A leucine on an exposed strand is the landmark of this site: the starting binder lays its first strand alongside, hydrogen bonding to that leucine's backbone and packing against its side chain. The target is a polymer-forming cytoskeletal protein from unclassified Gammaproteobacteria, possibly just one domain of it, and the binder is a 90-residue minibinder. All structures and outcomes here are computed, not measured, so real binding may differ.

Target sequence: MKPTLATSLVSEGTSLSGDLKFEKELVVAGSVNGSITCSGDDKGVVKILDGGALIGEINSPMIEIFGKVEATITGTNNIVIGSSANVTGTVRYHKLEVSPGAIINGELVPINELKDKHPQSQEIDDGTKNTTKK

Starting binder: HESEEIRLFVFFQFGDDQVELEFSVPEDLNEEELVRELYRQIVRAYRRVARKLGLKDPEELERLRRKFRNLYREVVEFFIEKLEEERREQ

The predicted pose of the binder on its target:
Amino acid sequence: MKPTLATSLVSEGTSLSGDLKFEKELVVAGSVNGSITCSGDDKGVVKILDGGALIGEINSPMIEIFGKVEATITGTNNIVIGSSANVTGTVRYHKLEVSPGAIINGELVPINELKDKHPQSQEIDDGTKNTTKK
Amino acid sequence: HESEEIRLFVFFQFGDDQVELEFSVPEDLNEEELVRELYRQIVRAYRRVARKLGLKDPEELERLRRKFRNLYREVVEFFIEKLEEERREQ
Repeated sequence: MKPTLATSLVSEGTSLSGDLKFEKELVVAGSVNGSITCSGDDKGVVKILDGGALIGEINSPMIEIFGKVEATITGTNNIVIGSSANVTGTVRYHKLEVSPGAIINGELVPINELKDKHPQSQEIDDGTKNTTKK
Repeated sequence: HESEEIRLFVFFQFGDDQVELEFSVPEDLNEEELVRELYRQIVRAYRRVARKLGLKDPEELERLRRKFRNLYREVVEFFIEKLEEERREQ
């Protein structure tokens, strides 16, 4: 038997603590307190359903939020914040879609690596240039 | 030798107990085949969890059954959506 697509589900009523890693897709209908990280690294999707919750961190290429999230959120490709979402914290995004009705308390920080000048230019208001040695 | 499979790993909780469940179907099933296969897998998972946790009280077994009825809906919905996605991409 050869697996092709693997998804993890935190089912309704389940409460997990700790680090969750996934390769392709993670669906959260319950609660997670900790970090969620895509280890597969190209098309990974985290979906926080309405009724689902996360406290901590999310790092994934694609992130879809319809529930409650209190976290540092990093979506390197696309983040969708749906109308039922309640987000607190920092949202680091490349592309961001926000539906009417969404609640966001915190910062929206573009992760824009492409600019006319590479980070070494240092004269620009790119606030993160040279702040770390990424 | 077989078609590719779609796998779902479920973190499931009953009371203070957490278990991991796995559901897997070939990606070439039609909807009727899918629903029947998932029902068989759900029944097996229910029986395994009841046995693992030593549940014999009818009231506890009924609570587990209600949780599994909700899980079956979640699992069926997931696989239906996944099969539709696979067809669109092929």

The landmark is target L9. Every change is made in the binder, on top of the best design so far, and judged against that design.

## Design 1: K82->Y

If K82->Y is introduced, binding is predicted to weaken. K82, on the binder's second helix, forms a salt bridge with target E25. Tyrosine has no positive charge to offer that carboxylate, and the model cannot place the variant with confidence. Losing the ion pair is a plausible cause, and the starting design stays.

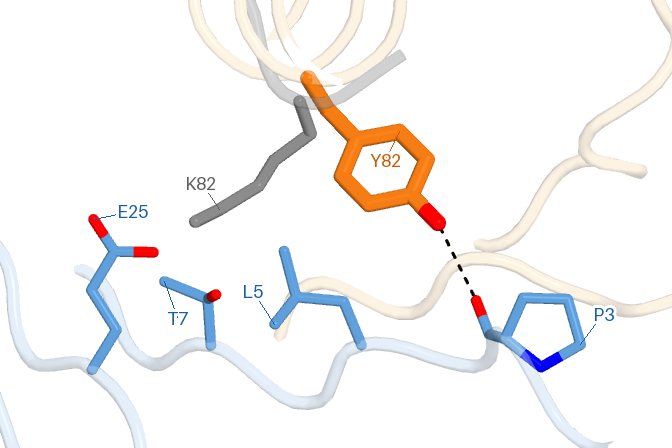
K82->Y near target P3, L5, T7 and E25, with the old side chain in gray, the new one in orange and target residues in blue. Here and below, any dashes link polar atoms that lie close in one sampled model; only those that persist from model to model count as bonds in the text.

## Design 2: L8->A

L8->A is expected to weaken the complex. Binder L8, on the first strand, rests against target T7 and L9, whereas alanine only grazes T7. Binder Q18 picks up packing on target L16, but that apparently cannot make up for the smaller hydrophobic surface. Leucine stays.

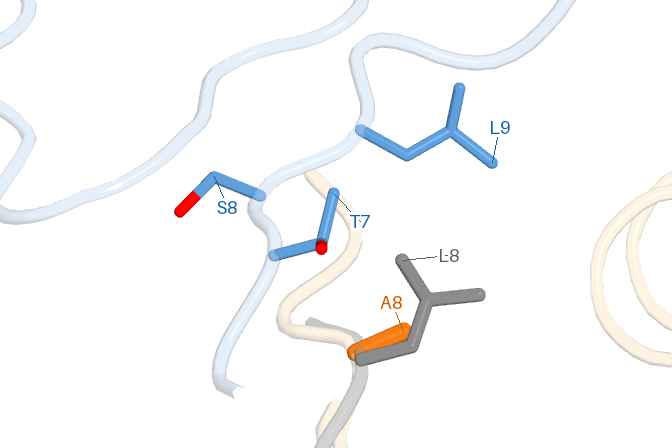
L8->A beside target T7, S8 and L9.

## Design 3: F9->N

The F9->N variant's predicted affinity is higher than that of the best design so far. Binder F9 packs on target A6 and pairs its backbone with target T7 and L9. Asparagine keeps the pairing and gives up the packing, so the contacts don't explain the gain. They do suggest that the backbone matters more here than an aromatic ring. N9 is carried forward.

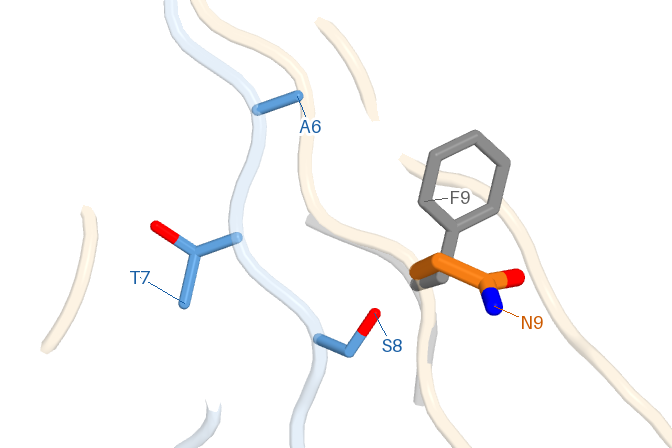
F9->N beside target A6, T7 and S8.

## Design 4: E74->D

The E74->D change seems to hurt predicted binding badly. Binder E74, on the second helix, packs on target S11 and hydrogen bonds to the backbone of target E12, despite the nearby like charge. With aspartate, no reliable binding arrangement emerges. Since the charge is unchanged, reach is the likely problem: a side chain one methylene shorter may miss that backbone. Glutamate stays.

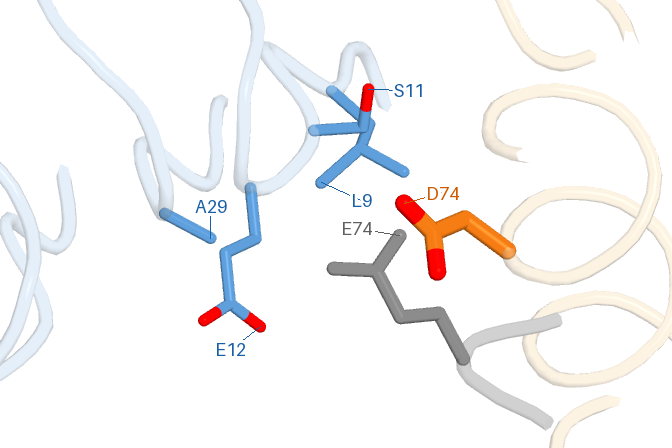
E74->D near target L9, S11, E12 and A29.

## Design 5: N70->E

Per the model, N70->E probably impairs recognition severely. N70, on the same helix, brushes target E12, while glutamate makes no lasting contact. Binder E74 gains a hydrogen bond to target S11, but binder F11 loses its packing on target V10 and a bond from its backbone to the S11 side chain. Another acid near target E12 may be repelled and unsettle the neighboring strand. The change is dropped.

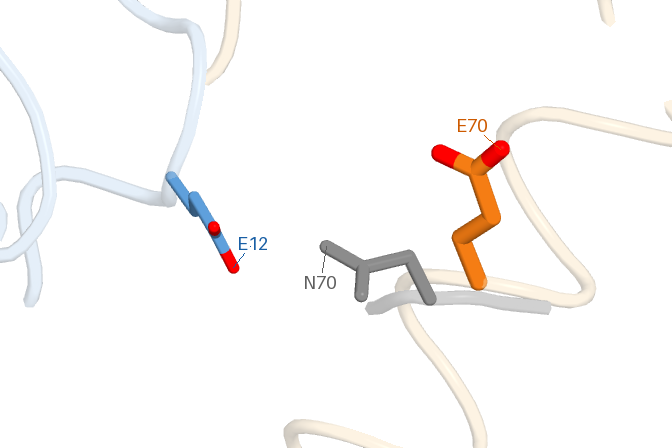
N70->E near target E12.

## Design 6: R73->E

The likely effect of R73->E is weaker predicted binding. Neither residue at this second-helix position holds a steady contact with the target, so no lost interaction accounts for it. Charge acts at a distance, though, and swapping positive for negative near target E12 could be unfavorable. Arginine stays.

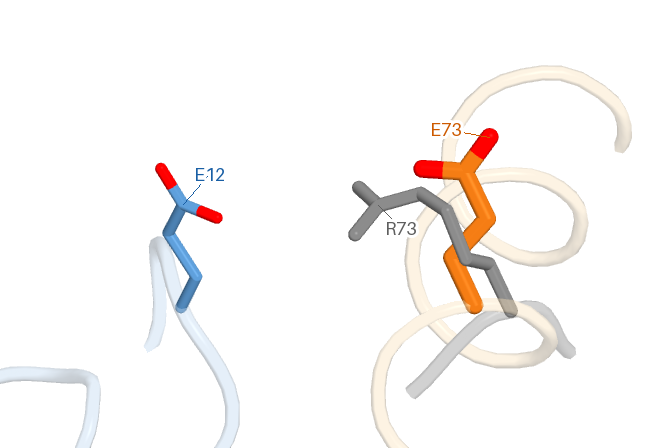
R73->E near target E12.

## Design 7: L8->Q

With L8->Q in the binder, binding is predicted to weaken sharply. Leucine's packing on target T7 and L9 gives way to a complex the model is unsure of. Glutamine is similar in size but ends in a polar amide, which suggests that this spot needs hydrophobic character as well as bulk. It is not kept.

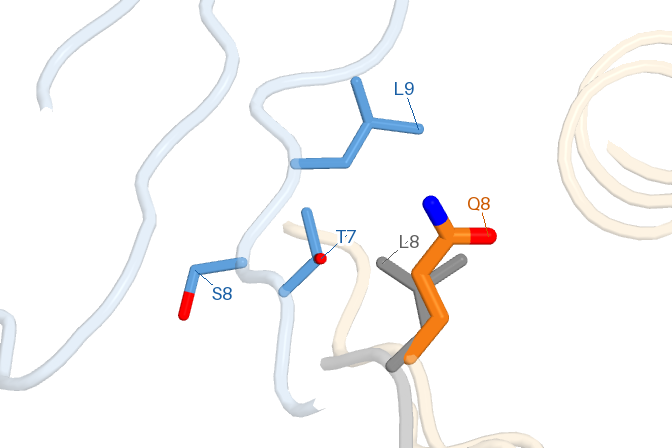
L8->Q beside target T7, S8 and L9.

## Design 8: F12->Y

F12->Y is expected to loosen the complex. Both rings, on the binder's first strand, make only glancing contact with target S11 and T14, so the added hydroxyl finds no new partner there. Next door, binder F11 loses its bond to the target S11 side chain, perhaps reflecting a small shift of the strand. Phenylalanine stays.

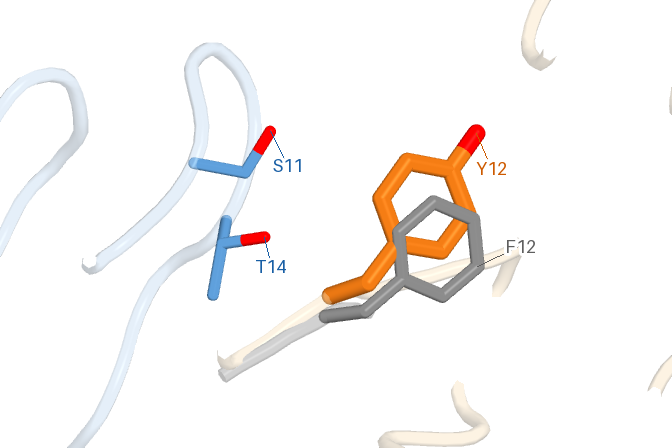
F12->Y beside target S11 and T14.

## Design 9: Q18->V

The Q18->V variant seemingly has higher computed affinity than the best design so far. Q18, on the binder's second strand, hydrogen bonds to the backbone of target S15 and packs on target L16. Valine just skims target T14, S15 and L16. Binder E74 gains a hydrogen bond to target S11, while binder F11 loses its bond to that side chain, so that loss alone need not be harmful.

The contacts offer no clear reason for the gain, although valine's preference for strands may steady the binder. V18 is carried forward.

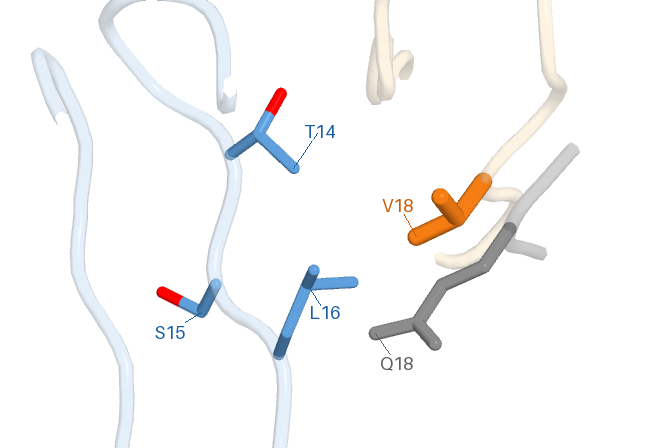
Q18->V beside target T14, S15 and L16.

## Design 10: L8->E + E27->Q

Together, L8->E + E27->Q seem to hurt a great deal in the prediction. Binder position 8 shifts its packing from target T7 to target L9, and loop position 27 has no stable contact before or after. Binder F11 regains its bond to target S11, but binder E74 loses its own, and binder I6 comes off target L5.

A charge in a hydrophobic spot would fit the earlier results at position 8, though the two changes cannot be separated here. Neither is kept.

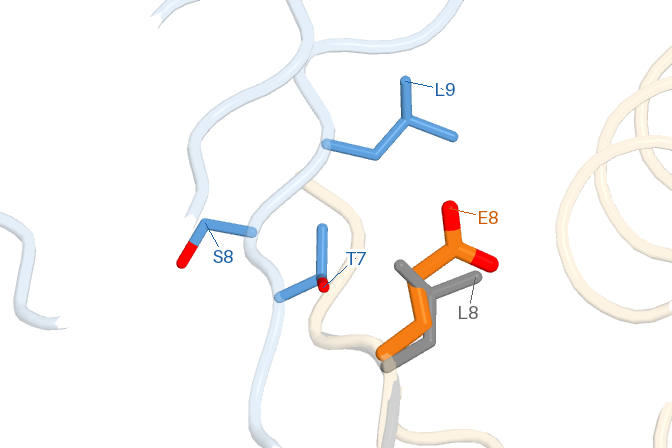
L8->E beside target T7, S8 and L9.

## Design 11: V10->I

According to the model, V10->I probably impairs recognition greatly. Binder V10, on the first strand, packs on target L9. Isoleucine keeps that contact and also reaches target S11. More contact is not automatically better: the extra carbon may crowd a spot where the paired backbones need to sit close. Valine stays.

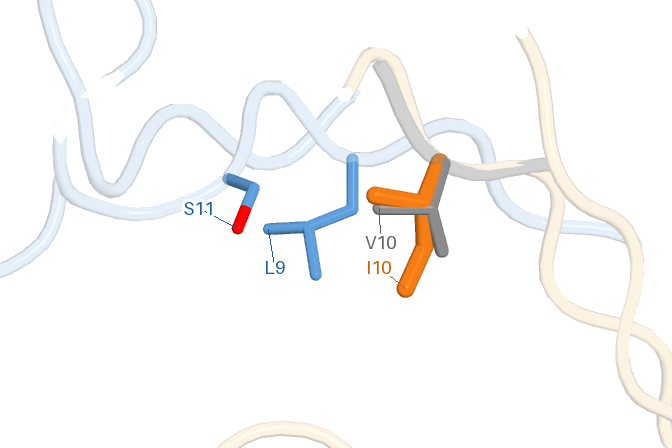
V10->I beside target L9 and S11.

## Design 12: L8->V

L8->V most likely makes modelled binding weaker. Leucine packs on target T7, which the shorter valine hardly reaches. New packing of binder N9 on target S8 and binder V18 on target T14 does not compensate. Alongside alanine and glutamine, this suggests that position 8 needs both length and a nonpolar tip, and leucine stays.

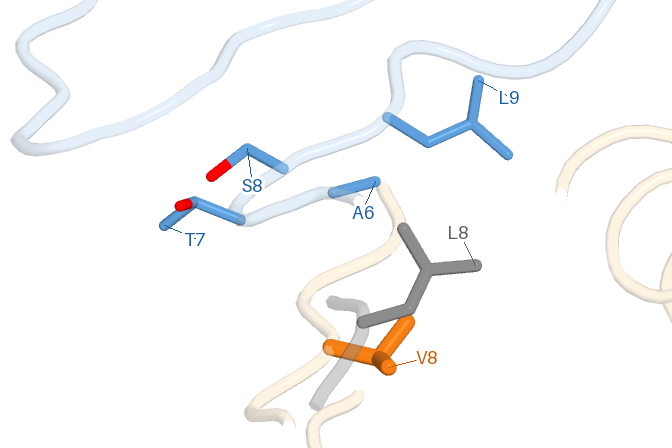
L8->V beside target A6, T7, S8 and L9.

## Design 13: V10->L

If V10->L is introduced, binding is predicted to fall steeply. Like isoleucine, leucine touches both target L9 and S11, and this time binder F11 also loses its packing on target V10. Two differently branched side chains, each a carbon larger than valine, fare poorly, which points to size as the limit. Valine is retained.

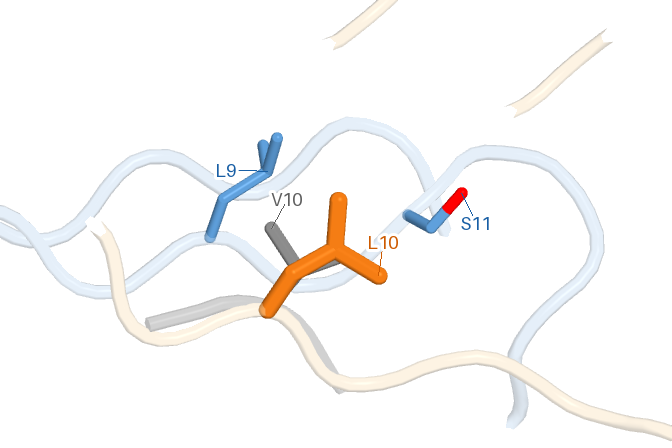
V10->L beside target L9 and S11.

## Design 14: Q13->G + K56->S

Q13->G + K56->S is expected to strengthen the complex. Binder Q13, on the first strand, packs on target T14 and hydrogen bonds to the backbone of target S15. Glycine gives up both but keeps the bond from its own backbone to T14. Loop position 56 makes no sustained target contact in either form. Binder F11 recovers its bond to the target S11 side chain, while binder E74 loses its S11 hydrogen bond and its packing on target L9.

Glycine may let the strand settle more comfortably, but neither change is tested alone, so the credit belongs to the pair. Both are carried forward.

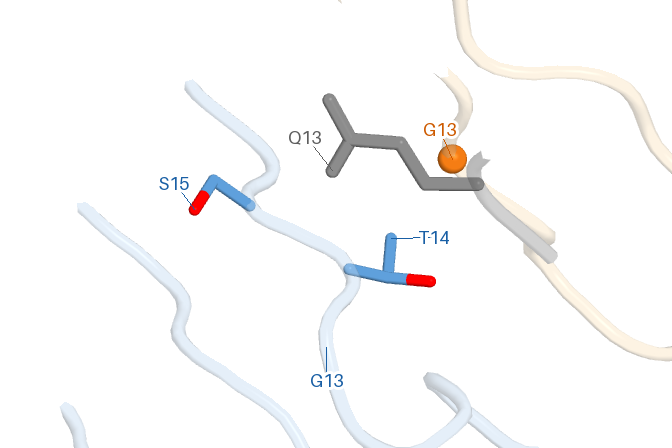
Q13->G beside target G13, T14 and S15.

## Design 15: R7->V

The R7->V variant's predicted affinity is about the same as that of the best design so far. Binder R7, on the first strand, pairs its backbone with target L5 and T7. Valine keeps the T7 pairing, loses the L5 pairing and packs on target A6. Binder K82 also moves clear of the like-charged target K47. Gains and losses may simply cancel, and arginine stays.

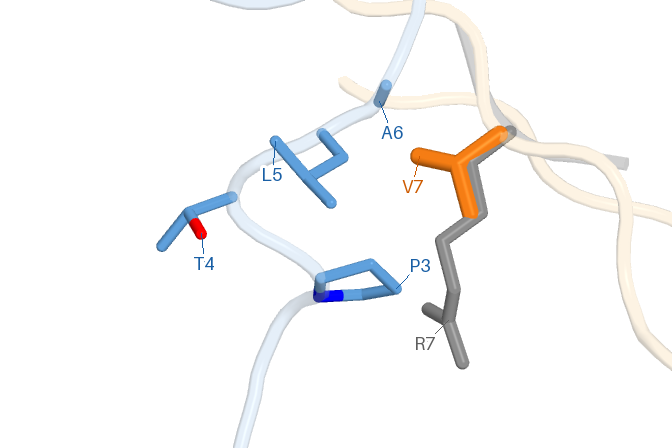
R7->V beside target P3, T4, L5 and A6.

## Design 16: F11->Y + F12->H

The F11->Y + F12->H combination seems to hurt modelled binding heavily. Binder F11 pairs its backbone with target L9 and S11 and packs on the hydrophobic patch of target V10, L16 and L20. Tyrosine preserves all that but loses a bond from its backbone to target T14. Histidine at 12 turns a light touch into a hydrogen bond with target S11.

Elsewhere, binder K82 gains packing on target L5, but target E12 loses the hydrogen bond from binder N70 and the salt bridge from binder R73 present in the best design so far. Those losses may matter, though this design cannot show which change is responsible. Both are dropped.

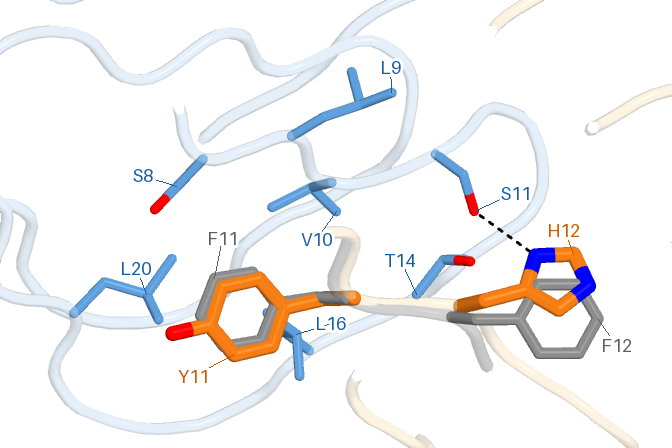
F11->Y + F12->H beside target S8, L9, V10, S11, T14, L16 and L20.

## Design 17: R7->V + F11->Y

Per the model, R7->V + F11->Y probably leaves recognition about intact. Binder V7 packs on target T4 and A6 and pairs with T7 but no longer L5. Binder Y11 keeps all of phenylalanine's contacts, including the bond to target T14. The salt bridge between binder R73 and target E12 goes, as does the like-charge approach of binder K82 to target K47.

Since R7->V alone is neutral, tyrosine appears tolerated. That points to histidine, alone or combined with tyrosine, as the trouble in the previous design. With no gain, neither change is kept.

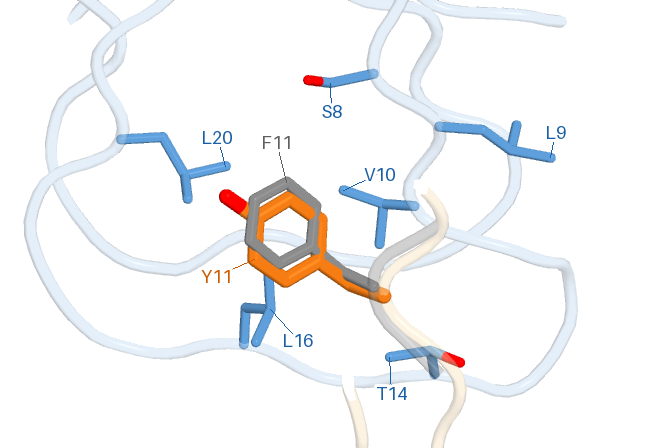
F11->Y beside target S8, L9, V10, T14, L16 and L20.

## Design 18: F12->M + G13->A

The likely effect of F12->M + G13->A is much weaker predicted binding. Binder M12 packs on target S11, which phenylalanine only brushes, and binder A13 adds packing on target T14 while keeping its backbone bond. However, binder F11 loses its bond to the target S11 side chain, and binder N70 loses its bond to target E12. Closer packing here may displace the strand, but either change could be the cause. Neither is kept.

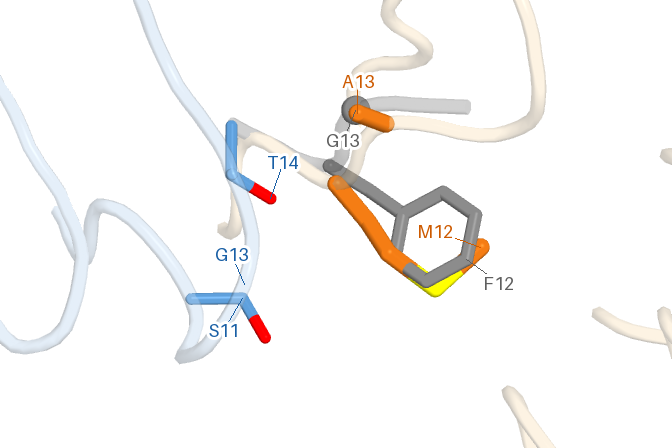
F12->M + G13->A beside target S11, G13 and T14.

## The overall best design

Design 14 is the best overall, carrying F9->N + Q13->G + Q18->V + K56->S. It is predicted to bind far better than the start, with a confidently modelled interface.

Final binder: HESEEIRLNVFFGFGDDVVELEFSVPEDLNEEELVRELYRQIVRAYRRVARKLGLSDPEELERLRRKFRNLYREVVEFFIEKLEEERREQ

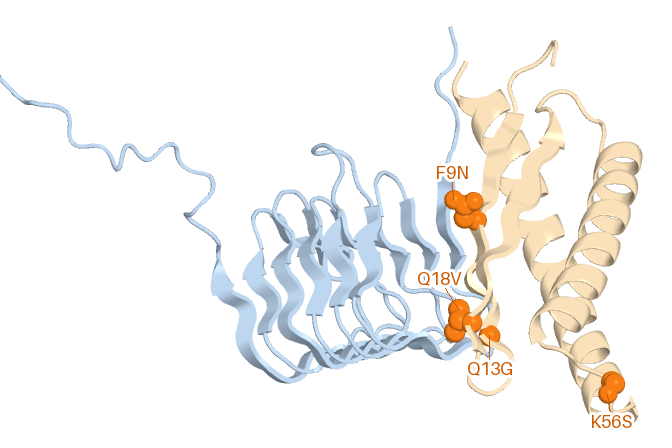
The whole final complex, with the target in pale blue, the binder in pale orange and side chains that differ from the start as orange spheres.

## What this target wants

The predictions favor a binder strand whose backbone, at positions 7, 9 and 11, pairs with target L5, T7, L9 and S11. Along it, they prefer leucine at 8 against target T7 and L9, nothing larger than valine at 10, and an aromatic ring at 11 over target V10, L16 and L20. Position 7 accepts arginine or valine, asparagine beats phenylalanine at 9, and no tested replacement improves on F12. Glycine at 13, tested together with serine at 56, is favored, as is valine at 18 near target L16.

On the binder's second helix, the predictions favor N70 and R73 facing target E12, a full-length glutamate at 74 to reach that residue's backbone, and K82 opposite target E25. The final model also has binder F78 on target T7, and binder E4 and E27 against target K2.

The changes they disfavor are shorter or polar side chains at 8, extra bulk at 10, new acids near target E12, a shortened E74 and loss of the lysine at 82.